A minibinder against an oomycete U2A'/phosphoprotein 32 family protein

A phenylalanine three residues from the end of the target chain offered a broad aromatic face, just beyond a strand with backbone groups available for pairing. The target was the U2A'/phosphoprotein 32 family A C-terminal domain-containing protein from Oomycota, possibly a single domain of it, and the binder was a 72-residue miniprotein. All structures and binding effects described here were computed, and none was measured.

Target sequence: MADGSSSSMDDGAQAQPQRQSLPLTADVVMDRAGVYDLLAMKELVLRDEELTELEPSCAQSLASLEILSLSHNRLSSLENFQHFGNLIEVSLAFRFCS

Starting binder: PSDLVEELEAQLEQLERFMMEIMRRRRRNGGKYRRKLRVDLEIDEAEIEDEETRRRAREYLRRFKERLERAQ

Predicted complex (target, then binder):
């Protein structure tokens, strides 16, 4: 039983149950930025949060945002960015899957 | 070979449309006090195995950034 033996099928617990989808939500913003009023927020910097997408309700709540940095994340889509109407600065990192 | 450059092109064209609309709204609201939209984009090239594809992606990203700058 030296190699190739897959008789041990208990890798599930150690198989890294990490989910690839980690959306940016209003709750995440309030928790990480320490603010309560997202409609008044002008600047949001969330680095190294492994975010993969933006929830539409979150984007709509951040309608006044002027500075958005999601650098060092894992974004694969720009869906819902159309809700940001006041941006003056955007920093993004894209991940492309083959 | 992979169609990653085509996928990148499609995503960046979509981003360009969003940014142009944002800049248009800013001009209507801000009038003559234009501030340039600063856009920083990164691509994880480590997942692109083909050297030609990496070169094309860098070149497209460079040209895209130039187009945004010219539009402002």

That phenylalanine, the target's Phe96, lay against binder residues Glu7, Leu8 and Ile43. The binder's strand paired with the target's backbone from Ile88 to Phe94, while its first helix covered the target's Leu78, Phe81, Gln82 and Phe84. Throughout, residues numbered below 50 belong to the binder and those above 60 to the target. Each round altered the running best, initially this starting design.

Round 1 changed the binder by Met19Ile, Arg26Met, Arg38Trp and Asp40Tyr, with no net effect on predicted binding. On the strand, Trp38 still lay against the target's Glu89 but lost the salt bridge and the backbone bond to Ile88, and Tyr40 lost the backbone bond to Val90. The two helix positions made little or no contact. The contacts do not explain why the losses cost nothing.

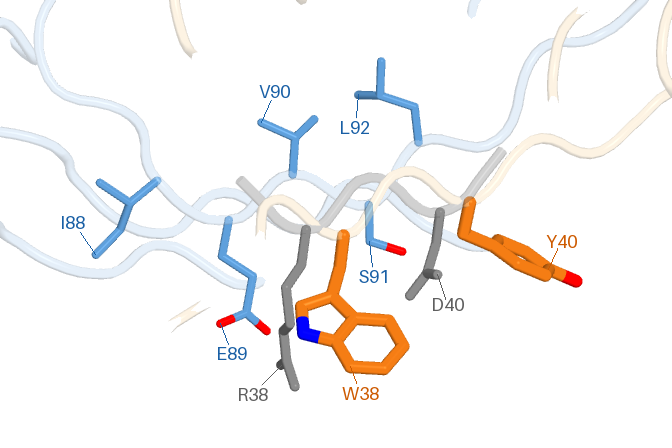
Asp40Tyr and Arg38Trp beside target residues Ile88 to Leu92, with old side chains gray, new ones orange and the target's residues blue. Only one of the repeated predictions is pictured each time, with dashes for its possible hydrogen bonds; the text counts only contacts that most of the models share.

In round 2, Arg25Lys, Arg26Glu, Arg35Glu and Ile43Val did not alter the computed affinity. The three arginines, in the helix and following loop, had only grazed the target, whereas Ile43 had rested on Phe96. The variant could not be placed reliably, so its new contacts were unknown and the tie says little.

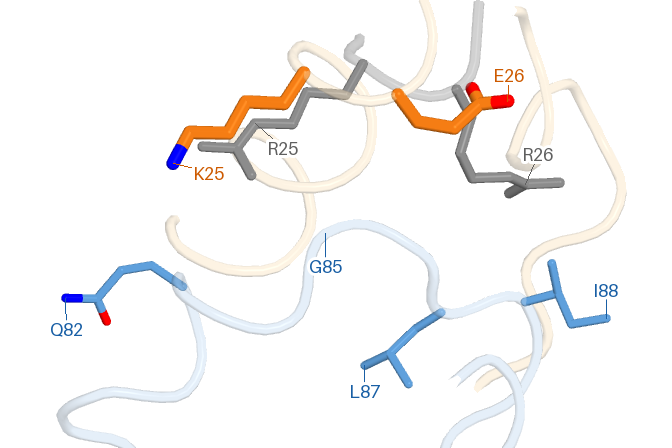
Arg25Lys and Arg26Glu with target residues Gln82, Gly85, Leu87 and Ile88.

Asp40His, in round 3, was predicted to enhance affinity over the running best. Histidine kept the strand's backbone bonds to Val90 and Leu92 and its contact with Ser91, and it also lay against and hydrogen-bonded to the target's Glu89. Elsewhere, Leu12 reached Phe94. Replacing a carboxylate near Glu89 with a hydrogen-bond donor plausibly turned repulsion into attraction. His40 was carried forward.

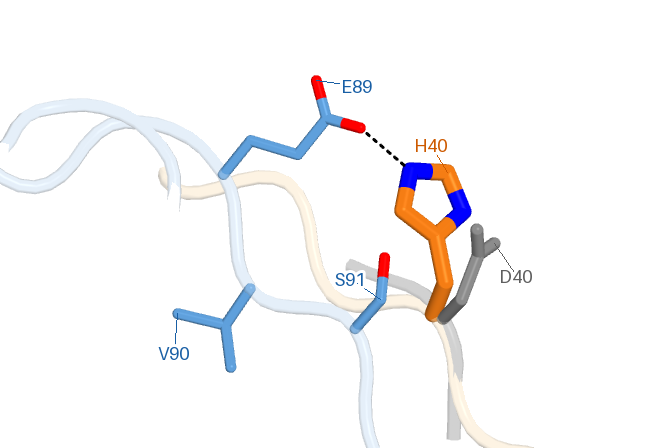
Asp40His with target residues Glu89, Val90 and Ser91.

The Arg38Lys variant of round 4 probably bound about equally, according to the prediction. Lysine preserved the positive charge, the contact with Glu89 and the backbone bonds to Ile88 and Val90, so little was exchanged. Arg38 stayed.

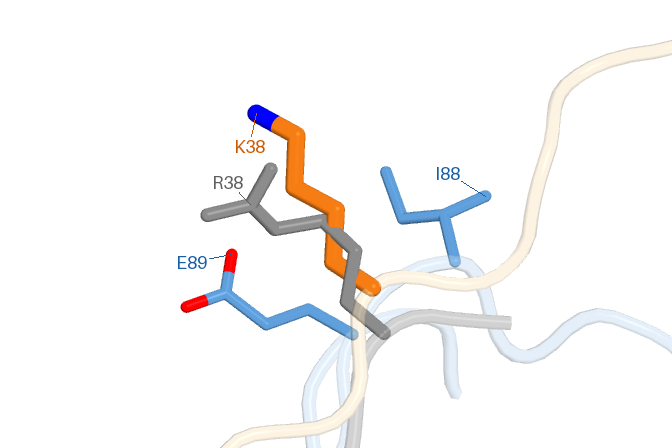
Arg38Lys with target residues Ile88 and Glu89.

With Leu8Met, Phe18Leu, Leu37Ile and Leu41Arg, the round 5 binder was expected to hold the target less firmly. All four original residues had touched it: Leu8 at Phe96, Phe18 at Leu78, Leu37 at Leu87 to Glu89, and Leu41 at Leu92 and Phe94. No dependable arrangement emerged for the variant. A charge at the nonpolar strand position 41 and a smaller side chain at helix position 18 were both plausible causes.

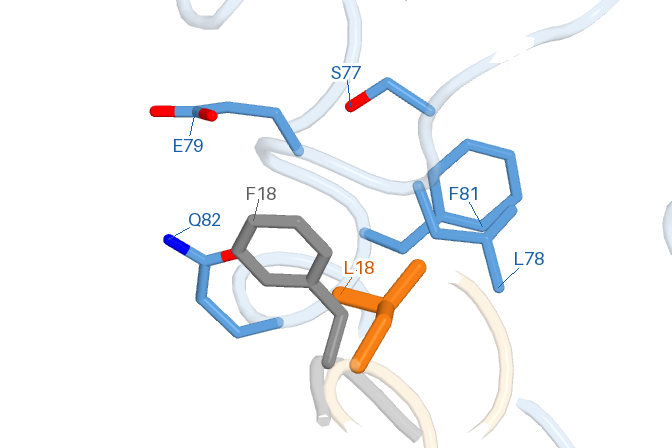
Phe18Leu, laid onto the earlier pose, with target residues Leu78, Phe81 and Gln82.

Round 6 introduced Leu4Ile, Phe18Trp, Lys32Asn and Leu37Asn, and no net change in modelled binding followed. Ile4 remained on Phe96, and loop position 32 still had no steady partner. Trp18 lay on Phe81 and Gln82 instead of Leu78, while Asn37 only brushed Leu87 and Ile88. New contacts from the binder's Gln11 may have offset the loss of those that Leu12 and Leu41 had made with Phe94.

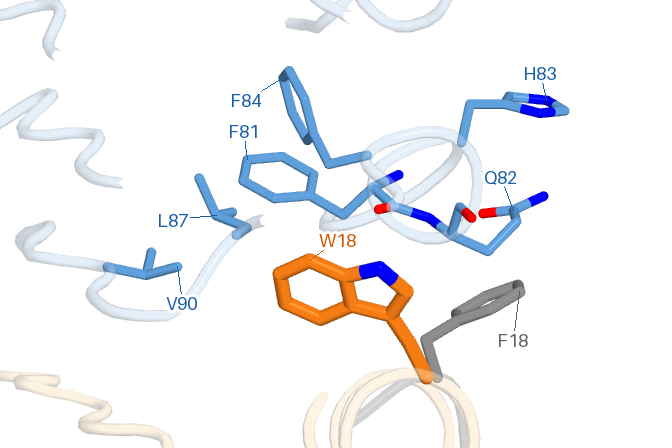
Phe18Trp, with the old binder laid onto the new pose, near target residues Phe81, Gln82 and Phe84.

In round 7, Glu7Arg left the computed affinity much as it was. Glutamate had rested on Phe96 from the start of the helix, and arginine merely skimmed Phe96, Cys97 and Ser98. The tolerated reversal suggested that charge mattered little there.

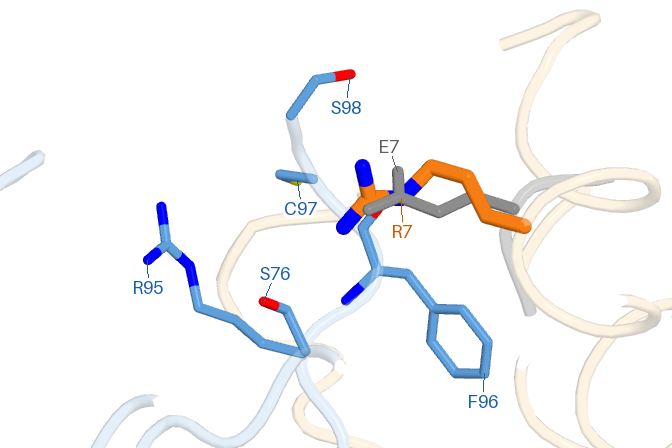
Glu7Arg, with the old binder laid onto the new pose, near target residues Phe96, Cys97 and Ser98.

His40Pro, in round 8, was predicted to reduce affinity. Histidine had bonded to Glu89 through its side chain and to Val90 and Leu92 through its backbone. The variant's position on the target was uncertain, but proline has no amide hydrogen and fits poorly within a paired strand, so it likely compromised both kinds of interaction.

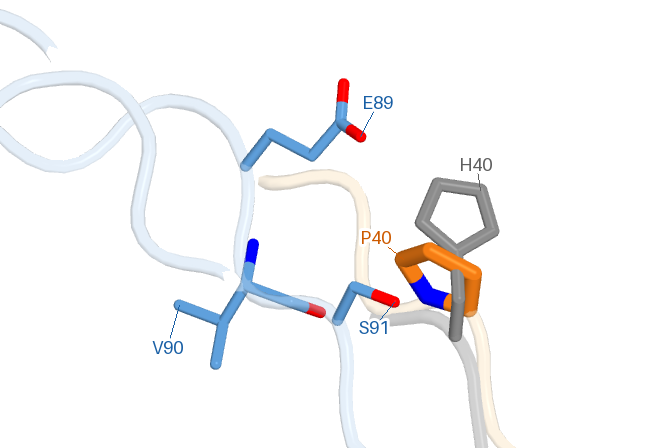
His40Pro with target residues Glu89, Val90 and Ser91.

The round 9 variant, carrying Arg25Met, Lys36Val, Leu41His and Glu47Asp, probably bound worse, as modelled. Arg25 had lain on Gln82, Lys36 had grazed Ile88, Leu41 had covered Leu92 and Phe94, and Glu47 had bonded to the backbone of Phe96. The new contacts could not be established. As in round 5, a polar residue at position 41 accompanied a decline, though it was not tested alone.

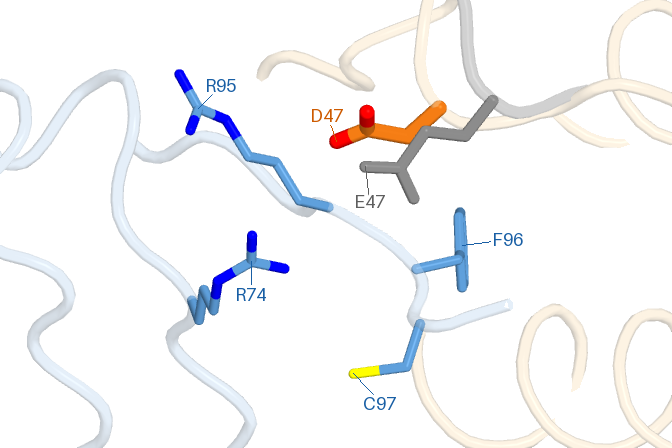
Glu47Asp, laid onto the earlier pose, with target residues Arg74, Arg95 and Phe96.

With Leu15Met, Leu37Glu, Arg38Lys and Val39Phe in round 10, the predicted hold on the target was less firm. Met15 reached beyond Leu78 to Leu92 and Phe94, Phe39 settled on Val90, and Lys38 behaved like arginine. Glu37, however, gave up leucine's packing along Leu87 to Glu89, and Arg26 lost its bond to the Leu87 backbone. An acid near the target's Glu89, or crowding by the larger side chains, may have outweighed the added contacts.

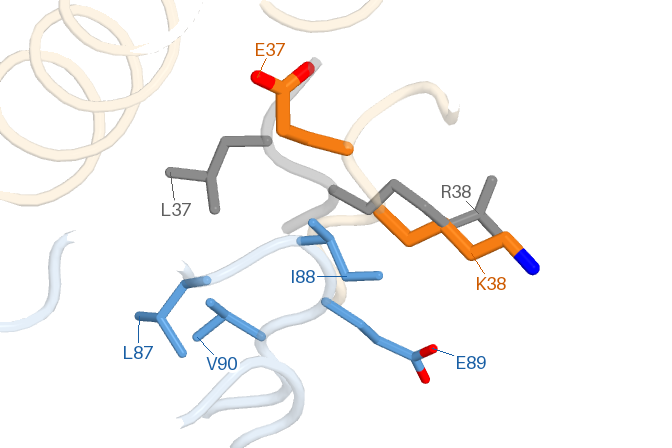
Arg38Lys and Leu37Glu with target residues Leu87 to Val90.

Round 11 changed the binder by Arg25Val, with no net effect on computed binding. This position, late in the helix, traded a contact with Gln82 for one with Gly85, apparently an even exchange. The His40 design remained the running best.

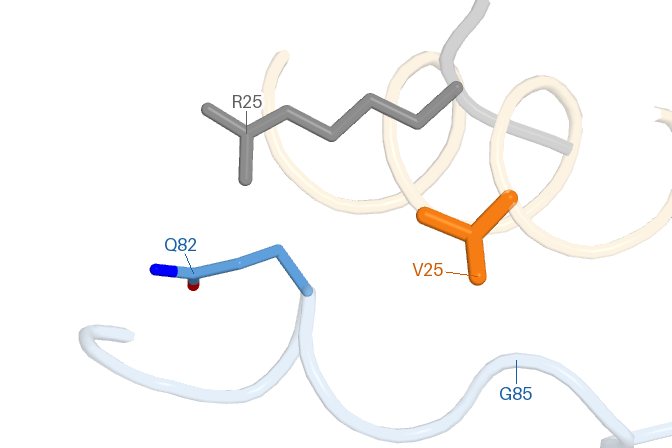
Arg25Val with target residues Gln82 and Gly85.

In round 12, Leu15Val greatly increased the predicted affinity. Leucine had pressed on the target's Leu78, whereas valine only lightly touched Leu78, Leu92 and Phe94. The gains appeared in its helix neighbors: Gln11 bonded to the Leu75 backbone, Gln14 met Leu78, and Phe18 reached Val90. The shorter side chain seems to have let the whole helix seat more closely. Val15 was carried forward.

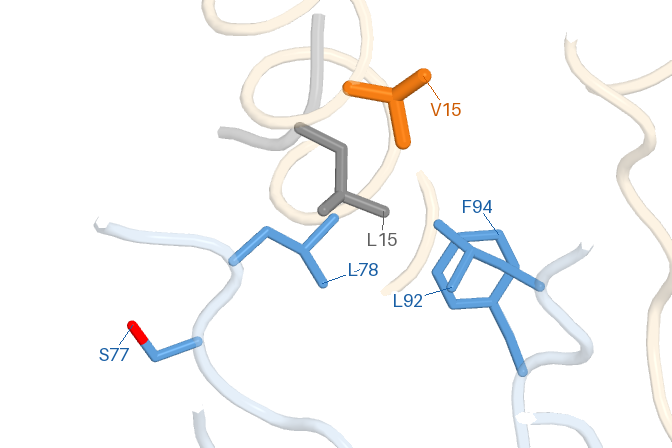
Leu15Val with target residues Leu78, Leu92 and Phe94.

Phe18Ile, in round 13, was predicted to reduce affinity sharply against the new running best. Phenylalanine had spanned Leu78, Phe81, Gln82, Val90 and Leu92, and isoleucine no longer reached the last two, on the target's strand. Leu4 and Glu7 also came away from Phe96. This hollow appeared to need a large aromatic side chain, consistent with the earlier tolerance of tryptophan.

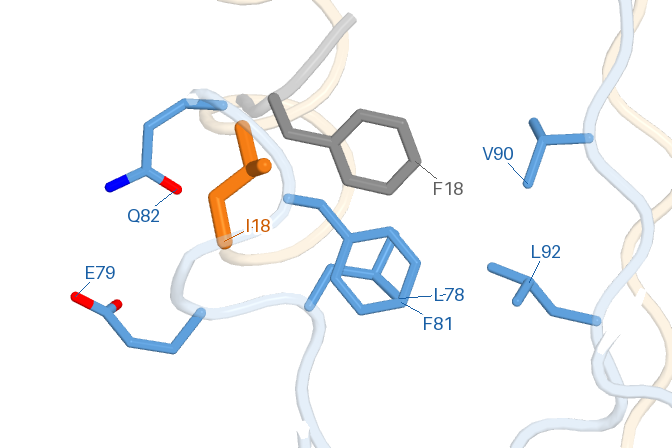
Phe18Ile with target residues Leu78, Phe81, Gln82, Val90 and Leu92.

The round 14 variant, with Val15Ile, Phe18Arg, Arg26Lys and Arg38Lys, probably bound far worse, by computation. Arg18 retained only Leu78 from the ring's contacts, and Ile15 pressed on Leu78 and Phe94. Lys26 bonded to the backbone of Leu87 but no longer to that of Gly85, while Lys38 kept the strand pairing. A charge in the nonpolar hollow was the likeliest cause, although the substitutions were not separated.

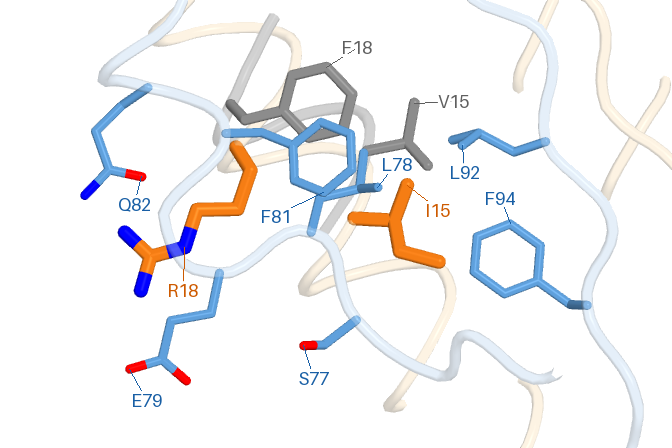
Phe18Arg and Val15Ile with target residues Leu78, Phe81, Leu92 and Phe94.

With Glu42Lys, the round 15 binder was expected to hold the target just as firmly. Both residues lay on Ala93 and made backbone bonds to Leu92 and Phe94, which need no particular side-chain charge. Glu47 lost its links to Arg74 and Ser98 without evident cost, and Glu42 stayed.

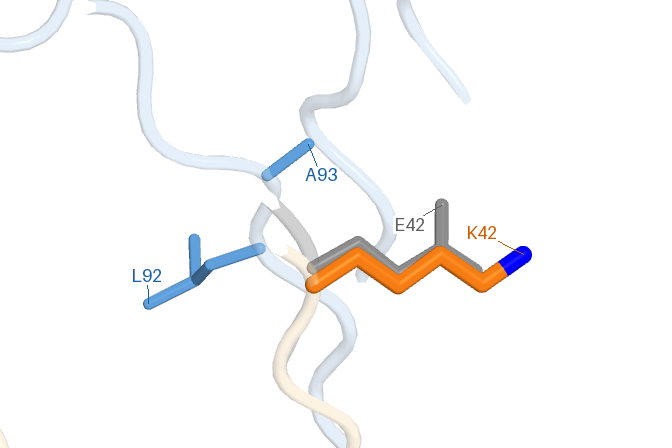
Glu42Lys with target residues Leu92 and Ala93.

Round 16 introduced Arg26Ala, and a large impairment of predicted binding followed. Arginine had reached from the end of the helix to the backbone of Gly85 and Leu87, and alanine made no steady contact. The binder's Arg35 also lost its salt bridge to Glu66 and its contact with Ile88. Arg26 seemed to have become an anchor as the interface developed, since it had barely met the target when rounds 1 and 2 replaced it without net cost.

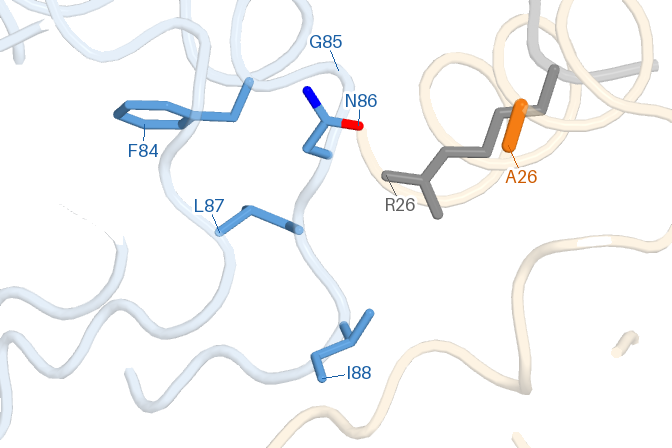
Arg26Ala with target residues Phe84 to Ile88.

In round 17, Val15Leu, Arg25Glu, Leu37Gln and Glu47Val greatly decreased the computed affinity. Leucine returned to Leu78, and the contacts of Gln11 with Leu75 and Phe18 with Val90 disappeared, undoing gains from round 12. Glu25 lost arginine's bond to the Gln82 backbone, and Gln37 traded packing for a bond to the Leu87 backbone. Val47 kept Phe96 but forfeited salt bridges to Arg74 and Arg95. The reversion probably contributed, though all four gave something up.

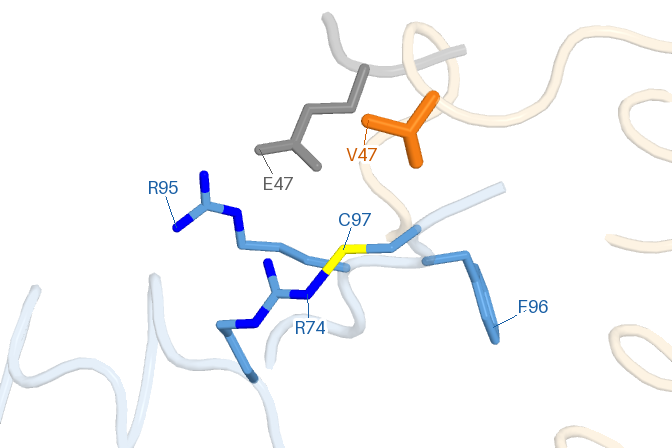
Glu47Val with target residues Arg74, Arg95 and Phe96.

Gln14Ser, in round 18, was predicted to reduce affinity. Serine still touched Ser77 and bonded to the backbone of Leu78, but it no longer lay against that leucine. Farther away, Val39 left Val90 and Asp44 lost its salt bridge to Arg95. Glutamine's length thus appeared to matter beyond its hydrogen bond.

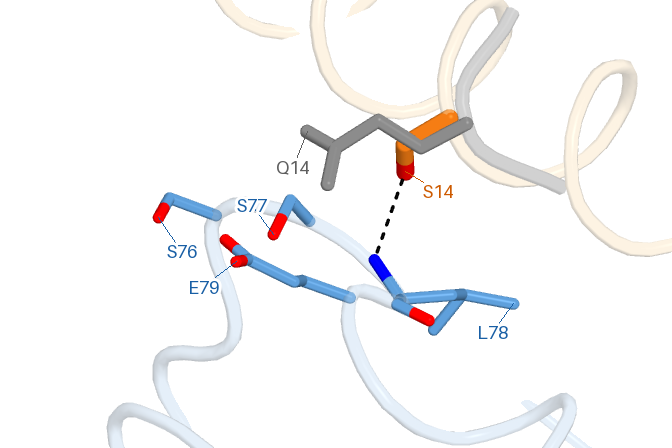
Gln14Ser with target residues Ser76 to Glu79.

The round 19 variant, with Leu4Gln, Gln11Leu, Ile43Phe and Glu47Asp, probably bound better, as modelled. Phe43, on the strand, lay firmly against Phe96, which isoleucine had by then only grazed. Leu11 kept its packing on Ser76 and Phe94 without glutamine's hydrogen bonds, and Gln4 loosened its contact with the target's tail. Asp47 lost Arg74 but kept the Arg95 salt bridge and bonded to the Phe96 backbone. Aromatic packing may have helped, but no substitution could be credited alone. All four were carried forward.

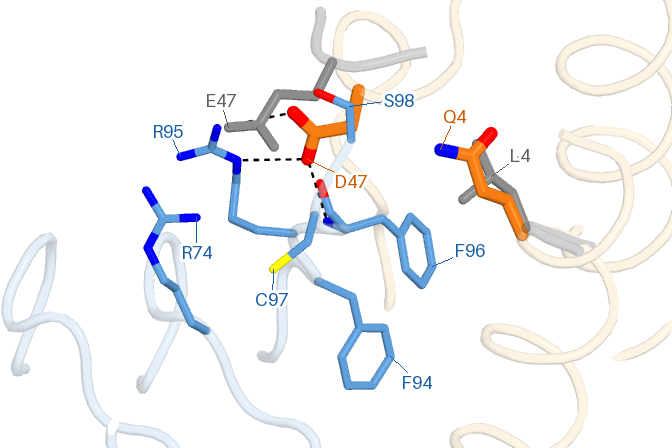
Glu47Asp and Leu4Gln with target residues Arg74, Arg95, Phe96 and Ser98.

This was the best design overall, with a confidently modelled interface and far better predicted binding than the start. It carried Leu4Gln, Gln11Leu, Leu15Val, Asp40His, Ile43Phe and Glu47Asp.

Final binder: PSDQVEELEALLEQVERFMMEIMRRRRRNGGKYRRKLRVHLEFDEADIEDEETRRRAREYLRRFKERLERAQ

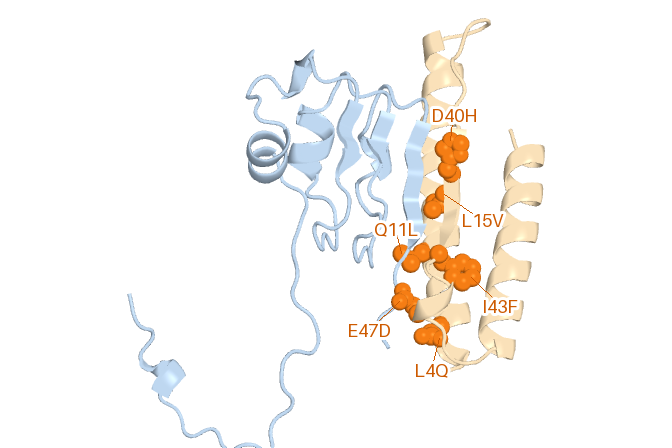
The final complex, with the target pale blue, the binder pale orange and side chains that differ from the start as orange spheres.

The predictions favor a binder that pairs a strand with the target's Ile88 to Phe94 and seats a helix beside it. On the strand, they favor histidine at position 40, facing Glu89, and more tentatively a nonpolar residue at 41, while 38 accepts either basic residue and 42 either charge. On the helix, they favor a compact valine at 15, a large aromatic at 18, glutamine at 14 to lie along Leu78, and arginine at 26 to bond to the target's loop backbone. On evidence from combined substitutions only, they also favor nonpolar cover for Phe94 and Phe96 from positions 11 and 43, and an acid at 47 near Arg95. They disfavor proline in the paired strand, a bulkier residue at 15, a smaller or charged one at 18, and short side chains at 14 and 26.